# Varying a minibinder against excisionase

The target is an excisionase from Eubacteriales, possibly a single domain of the full protein. Its sequence: MTSYDIPYWKKYTLSIEEAASYFRIGEGKLRKLVSDNPNAEYLLWNGNRVQIKRTRFEKFIDTLSAI

The binder is an 85-residue miniprotein. Its starting sequence: PSLAEIKRARLRQLRAIRDTMRRRLKEVDDEWPKIKVKNLEQVIREFEEAPDEEYGPEEQEQIGEIAMNNLREFLARVEALKAAQ

Predicted complex (target, then binder):
Amino acid sequence: MTSYDIPYWKKYTLSIEEAASYFRIGEGKLRKLVSDNPNAEYLLWNGNRVQIKRTRFEKFIDTLSAI
Amino acid sequence: PSLAEIKRARLRQLRAIRDTMRRRLKEVDDEWPKIKVKNLEQVIREFEEAPDEEYGPEEQEQIGEIAMNNLREFLARVEALKAAQ
């Protein structure tokens, strides 16, 4: 849509590759997480491609840290 | 415009897309279109429940684009399913 790239921290969703870079989690680990939790609320299925909802995933990670 | 006004306008768009999808969903019996409607309904709930400042204009523009693309894919699938019926 825009004439320039939106930085990852301003995106609603990230691809697996983008999320791996942004959260510093391996792509393989992210794909396994998705495979194990396909209905998780931090996922958005865009066509056949899964995307990570950045803000929801941040909250998910924060919940794990709080444990 | 204020963040509240931006969010209200985006919600209006997303709800219109949802309503279109809901109407067309009645014409077919298939899991893929049901999943698309559920995904959009979840996004709408997230926006309705979040503070106005949680999702900025760039994020809202992106989800608007995703929703429109998903609507196009949804409508194409509904037409294909109806042709197979």
């Amino acid at each position: 849509m825009t004439s320039y790239d939106i930085p990852y921290w301003k995106k609603y969703t990230l691809s697996i590759e983008e999320a791996a870079s942004y959260f510093r989690i391996g792509e393989g680990k992210l794909r396994k997480l998705v495979s194990d939790n396909p209905n998780a609320e931090y996922l958005l299925w865009n066509g056949n491609r899964v995307q990570i909802k950045r803000t929801r995933f941040e909250k998910f990670i924060d919940t794990l840290s709080a444990i | 415009p204020s963040l509240a006004e931006i969010k209200r306008a985006r919600l209006r768009q997303l709800r219109a897309i949802r309503d279109t999808m809901r109407r067309r969903l009645k014409e077919v019996d298939d899991e893929w279109p049901k999943i698309k409607v559920k995904n959009l309904e979840q996004v709408i709930r997230e926006f309705e429940e979040a503070p106005d400042e949680e999702y900025g204009p760039e994020e809202q523009e992106q989800i608007g684009e995703i929703a429109m693309n998903n609507l196009r894919e949804f409508l194409a699938r509904v037409e294909a399913l109806k042709a197979a019926q």

The site on the target includes a loop carrying Y12, a strand running through L44, W45 and N46, and several positively charged residues, among them K10, K53, R54 and R56. The binder faces it with its second and third helices and the loop between them.

All structures and binding effects here are computed, not measured. Each round mutates the parent sequence, meaning the best design so far, and is compared with it.

Round 1. Q: Binder Y55, in the connecting loop, rests on target Y12 and T55, while binder I66 in helix 3 only grazes the target. Would you keep a Y55F and I66V variant or drop it? A: Drop it; predicted binding suffers. No reliable bound arrangement emerges, so the cost could lie with the missing hydroxyl, the missing methyl or both.

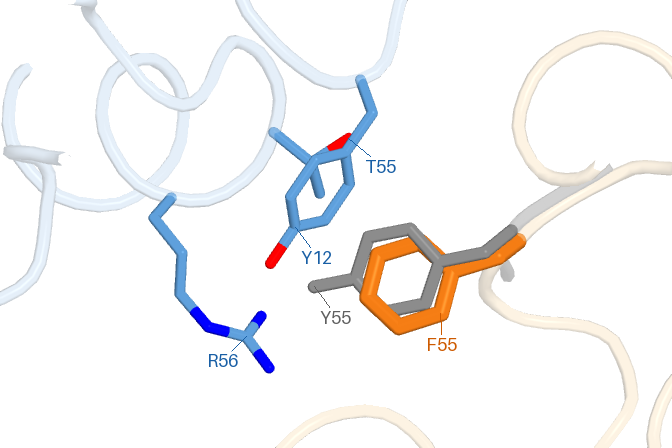
Y55F near target Y12, T55 and R56, with the old side chain gray, the new one orange and target residues blue. These views use one predicted model apiece and draw its polar contacts as dashes; a bond that most other predictions lack is treated as absent in the text.

Round 2. Q: In binder helix 3, E61 has no consistent partner and N70 brushes target W45, N46 and G47. Do E61K and N70E make a weaker binder? A: Yes, it is predicted to be weaker, and the parent sequence stays. The binder's placement becomes uncertain, and neither charge change can be singled out.

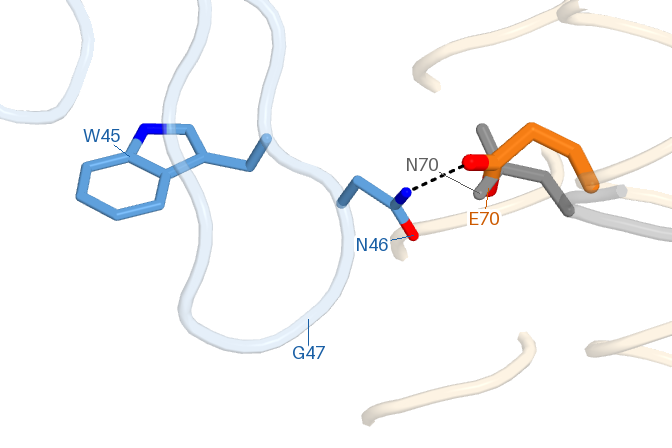
N70E beside target W45, N46 and G47.

Round 3. Q: Binder E46, in helix 2, hydrogen-bonds to target Y12, forms a salt bridge with K53 and lies against R56. Binder E59, in helix 3, touches target Y12 and pairs with R54. With E46Y and E59W, does the binder become less sticky? A: Yes, far less sticky in the prediction, and both are discarded. There is no dependable complex to inspect, but bulky aromatics may be poor substitutes for acids facing this positive surface.

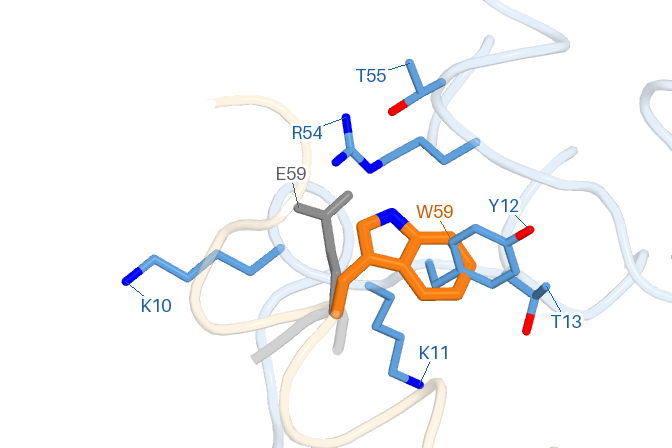
E59W, overlaid on the earlier design's pose, near target K10, Y12 and R54.

Round 4. Q: Does E59A alone, trimming away the acid that pairs with target R54, leave binding unchanged? A: Yes, computed binding is about the same, so the parent sequence stands. Alanine still touches target Y12. Binder E58 and I66 gain contacts with target I6 and Y12 respectively, while binder K36 loses its hydrogen bond to the target W45 backbone. The R54 salt bridge appears dispensable.

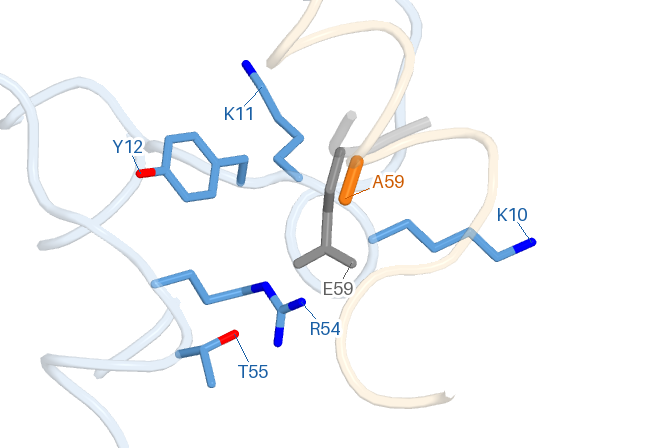
E59A with target K10, Y12 and R54.

Round 5. Q: Binder Q62, in helix 3, lies against target K11 and Y12 and hydrogen-bonds to the Y12 backbone; binder E46 pairs with target K53. Imagine a version differing only by E46W and Q62W. How would its affinity compare? A: Predicted affinity is far lower, and the pair is dropped. The binder has no convincing placement. Lost polar bonds or crowding by either tryptophan could be responsible.

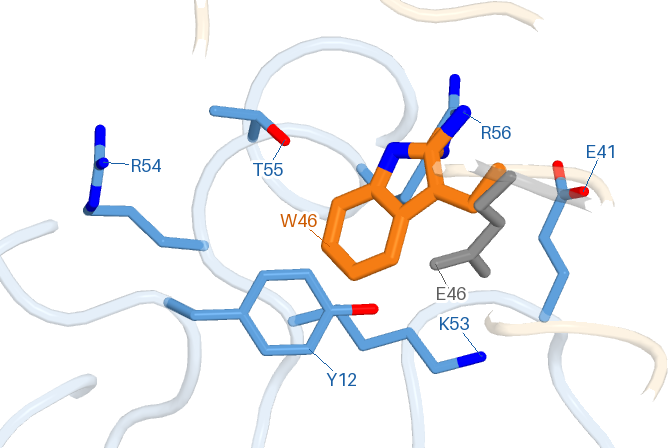
E46W among target Y12, K53 and R56.

Round 6. Q: E46R alone reverses the binder charge next to target K53 and R56. Would you keep it or drop it? A: Drop it; predicted binding suffers badly. The bound geometry is unclear, but this time the damage belongs to position 46 alone. Arginine probably turns attraction to those basic residues into repulsion.

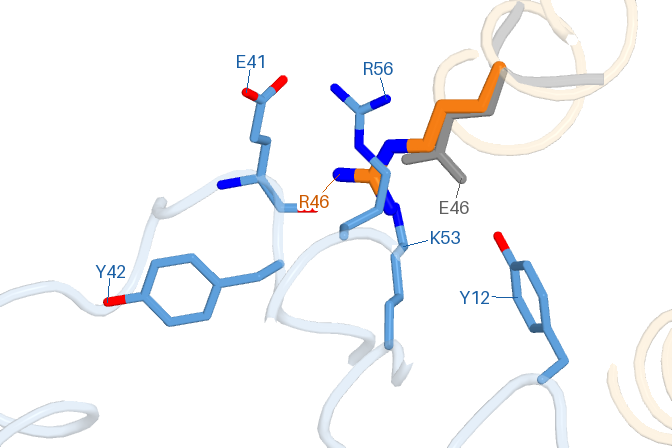
E46R, overlaid on the earlier design's pose, near target Y12, K53 and R56.

Round 7. Q: Binder N39, in helix 2, touches target L44 and hydrogen-bonds to the W45 backbone. Does N39Q make a weaker binder? A: No, it is predicted to be far stronger and becomes the parent sequence. Glutamine lies against target W45. Elsewhere, binder V43 reaches target L44, binder I66 meets target N46, and binder E46 adds a salt bridge to target R56, though binder E54 loses one to target K59. The extra methylene may let both helices settle more snugly.

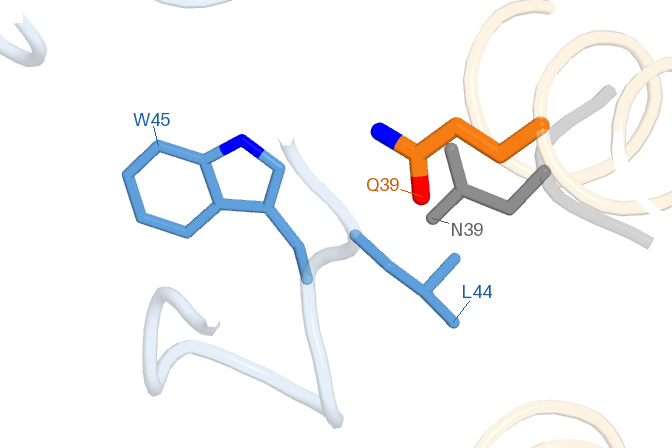
N39Q against target L44 and W45.

Round 8. Q: Binder E59 now touches target K10, K11 and Y12 and pairs with R54, while binder N70 hydrogen-bonds to the backbone of target W45 and G47. With E59K and N70M, does the binder become less sticky? A: Yes, it is computed to be much less sticky, so neither is kept. No trustworthy complex results. Lysine may be repelled by its basic neighbors, and methionine cannot reproduce the amide's hydrogen bonds; either could matter.

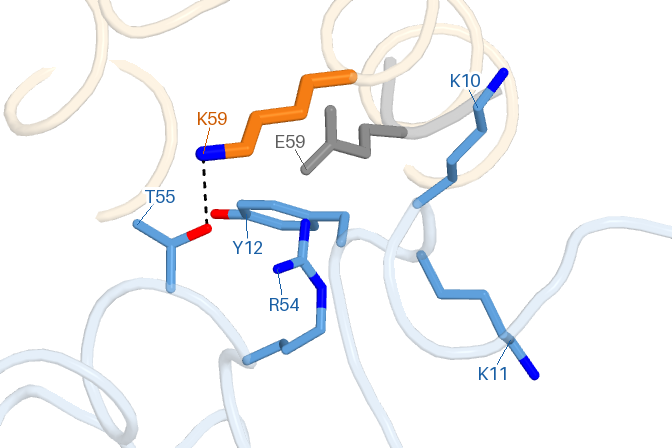
E59K near target K10, K11, Y12 and R54.

Round 9. Q: Binder V43, in helix 2, nestles against target Y12 and L44. Does V43L leave binding unchanged? A: No, predicted binding goes down, and valine stays. Leucine keeps target Y12 but loses L44, and binder K36, E46 and F47 each give up a contact. The longer side chain may nudge the helix out of position.

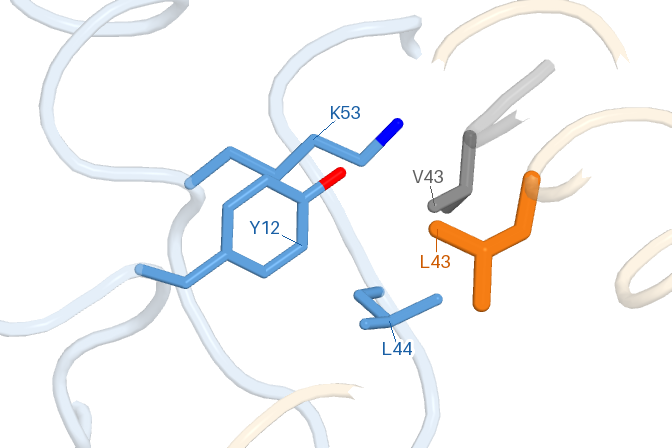
V43L with target Y12, L44 and K53.

Round 10. Q: Binder E59 still pairs with target R54, and binder E73, further along helix 3, skims target G47 and N48. Imagine changing only these, to E59A and E73H. How would affinity compare? A: Predicted affinity is higher, and both join the parent sequence. A59 touches target Y12 and makes a backbone-to-backbone hydrogen bond with K10. Binder H73 rests on target G47, although binder K36 loses its hydrogen bonds to the target backbone. E59A was neutral earlier, which hints that histidine contributes, but that test used a different parent sequence.

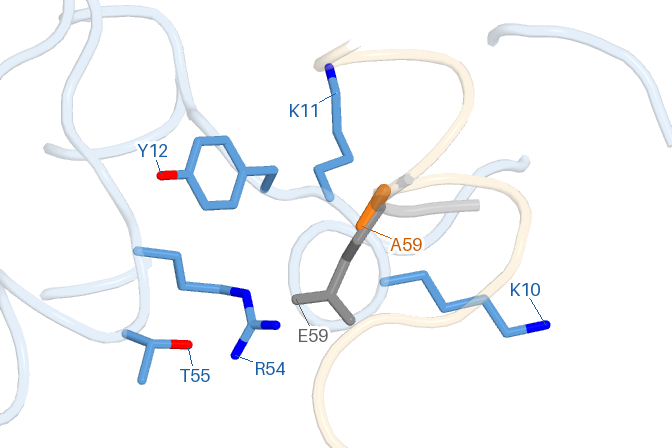
E59A beside target K10, K11, Y12 and R54.

Round 11. Q: Binder K36, in helix 2, now only grazes target W45 and G47, whose backbones hydrogen-bond to binder N70. Would you keep K36H with N70Y, or drop the pair? A: Drop it; modelled binding falls steeply. H36 finds no lasting partner, and Y70 holds target W45 but not G47. Contacts shift elsewhere, with some gained and others lost, including binder F47 on target Y12. The larger ring may fit poorly against the strand, though its effect is not isolated.

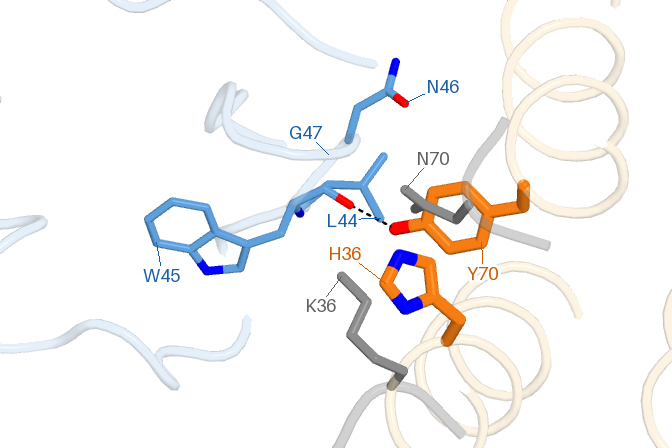
N70Y and K36H along target L44, W45, N46 and G47.

Round 12. Q: Binder E46 hydrogen-bonds to target Y12 and pairs with both K53 and R56. Does E46K make a weaker binder? A: Yes, far weaker by prediction, so glutamate stays. Lysine puts a positive charge near target R56, and binder V43 and F47 lose their hold on target Y12. As with arginine, repulsion is the likely cause.

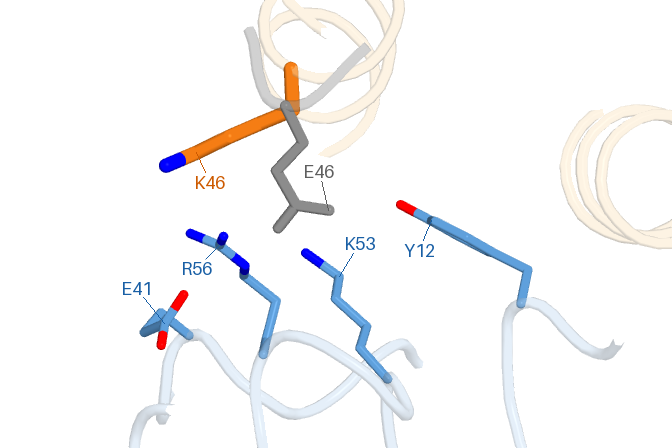
E46K facing target Y12, K53 and R56.

Round 13. Q: Binder A59 contacts target K10 and Y12, and binder H73 sits on target G47. With A59E and H73N, does the binder become less sticky? A: Yes, it is expected to be far less sticky, and the parent sequence is retained. Glutamate recovers the salt bridge to target R54 but lacks the backbone bond to K10, while asparagine scarcely reaches G47. Those losses may contribute, but the contacts do not fully explain so large a drop.

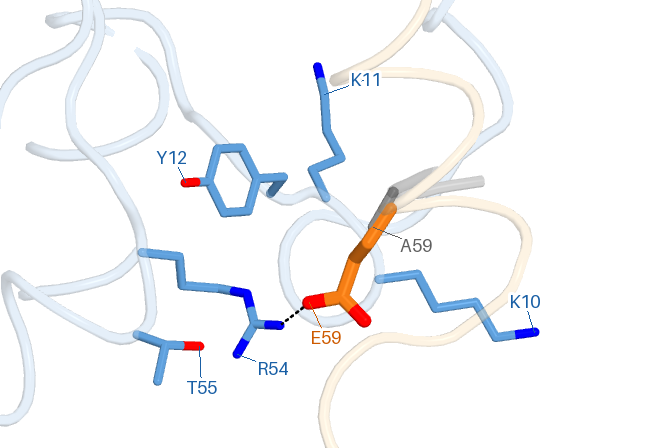
A59E near target K10, K11, Y12 and R54.

Round 14. Q: Binder S2, in the N-terminal loop, makes no regular contact with the target. Does S2N leave binding unchanged? A: Yes, predicted binding is essentially unchanged, and serine stays. Asparagine finds no partner either, presumably because this position lies away from the site.

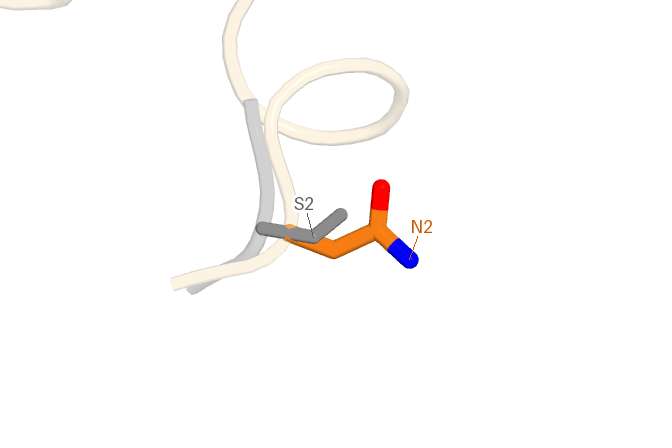
S2N, with no target residue close enough to draw.

Round 15. Q: Binder I35, in helix 2, just brushes the target's N39. Imagine a version differing only by I35F. How would its affinity compare? A: Computed affinity is higher, and F35 enters the parent sequence. The ring lies against target N39 and W45. Binder K36 regains its bonds to the target W45 and G47 backbone, and binder Q39 replaces V43 in touching target L44. Phenylalanine probably covers surface that isoleucine could not reach.

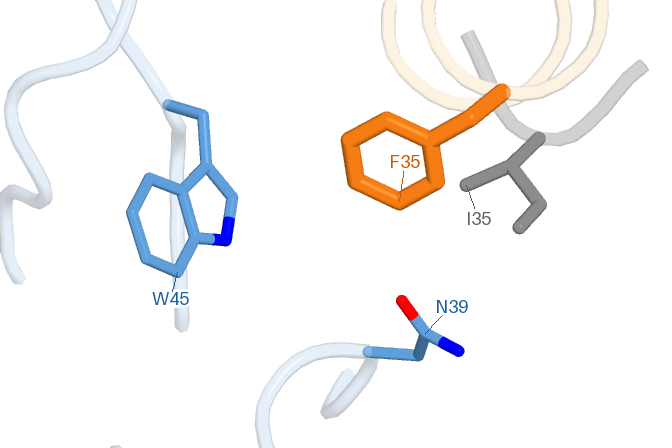
I35F next to target N39 and W45.

Round 16. Q: Binder Q39 rests on target L44 and W45 and hydrogen-bonds to the W45 backbone, while binder V43 touches target Y12. Would you keep a Q39H and V43E variant or drop it? A: Drop it; predicted binding suffers greatly. E43 gains a hydrogen bond to target Y12 and a salt bridge with K53. However, binder H39 only grazes target L44, and binder F35 and K36 both lose target W45. The new polar bonds apparently cannot make up for a looser grip on the strand.

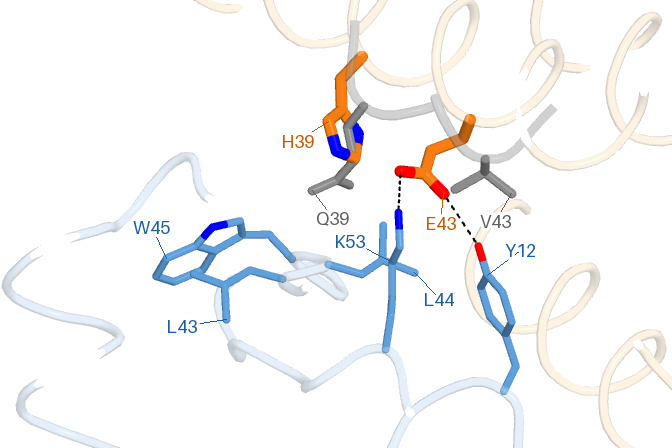
V43E and Q39H with target Y12, L44, W45 and K53.

The best design overall carries I35F, N39Q, E59A and E73H. It is predicted to bind far better than the start, with a confidently modelled interface. Its sequence: PSLAEIKRARLRQLRAIRDTMRRRLKEVDDEWPKFKVKQLEQVIREFEEAPDEEYGPEAQEQIGEIAMNNLRHFLARVEALKAAQ

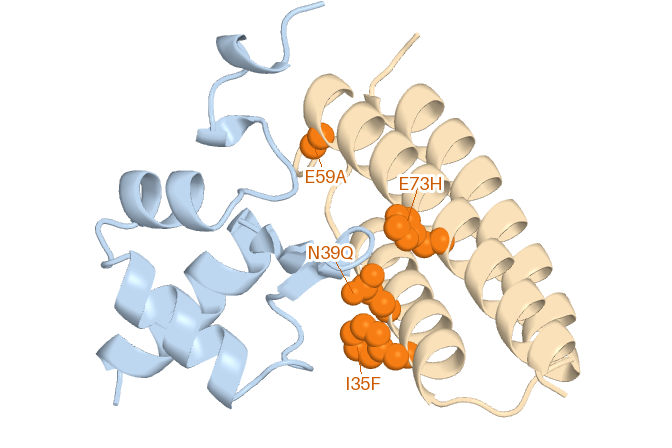
The final complex, with the target pale blue, the binder pale orange and side chains that differ from the start as orange spheres.

So what does this target want? The predictions favor an acid at binder position 46, where glutamate engages target Y12, K53 and R56. Binder V43, F47, Y55, A59 and I63 surround target Y12, with compact valine preferred to leucine at 43. Alanine suffices at 59, while binder E58 pairs with target K10 and binder Q62 hydrogen-bonds to the Y12 loop.

Along the target's W45 strand and the loop after it, the predictions favor an aromatic ring at binder position 35 and glutamine at 39, each supported by a single mutation. Binder K36 and N70 supply hydrogen bonds to the target backbone, and binder H73 covers target G47, though these positions were tested only in paired mutations.

Above all, the predictions argue against positive charge at binder position 46. They also disfavor the paired aromatic replacements at 46 and 59 or 62, and adding a salt bridge at the expense of close packing on target W45.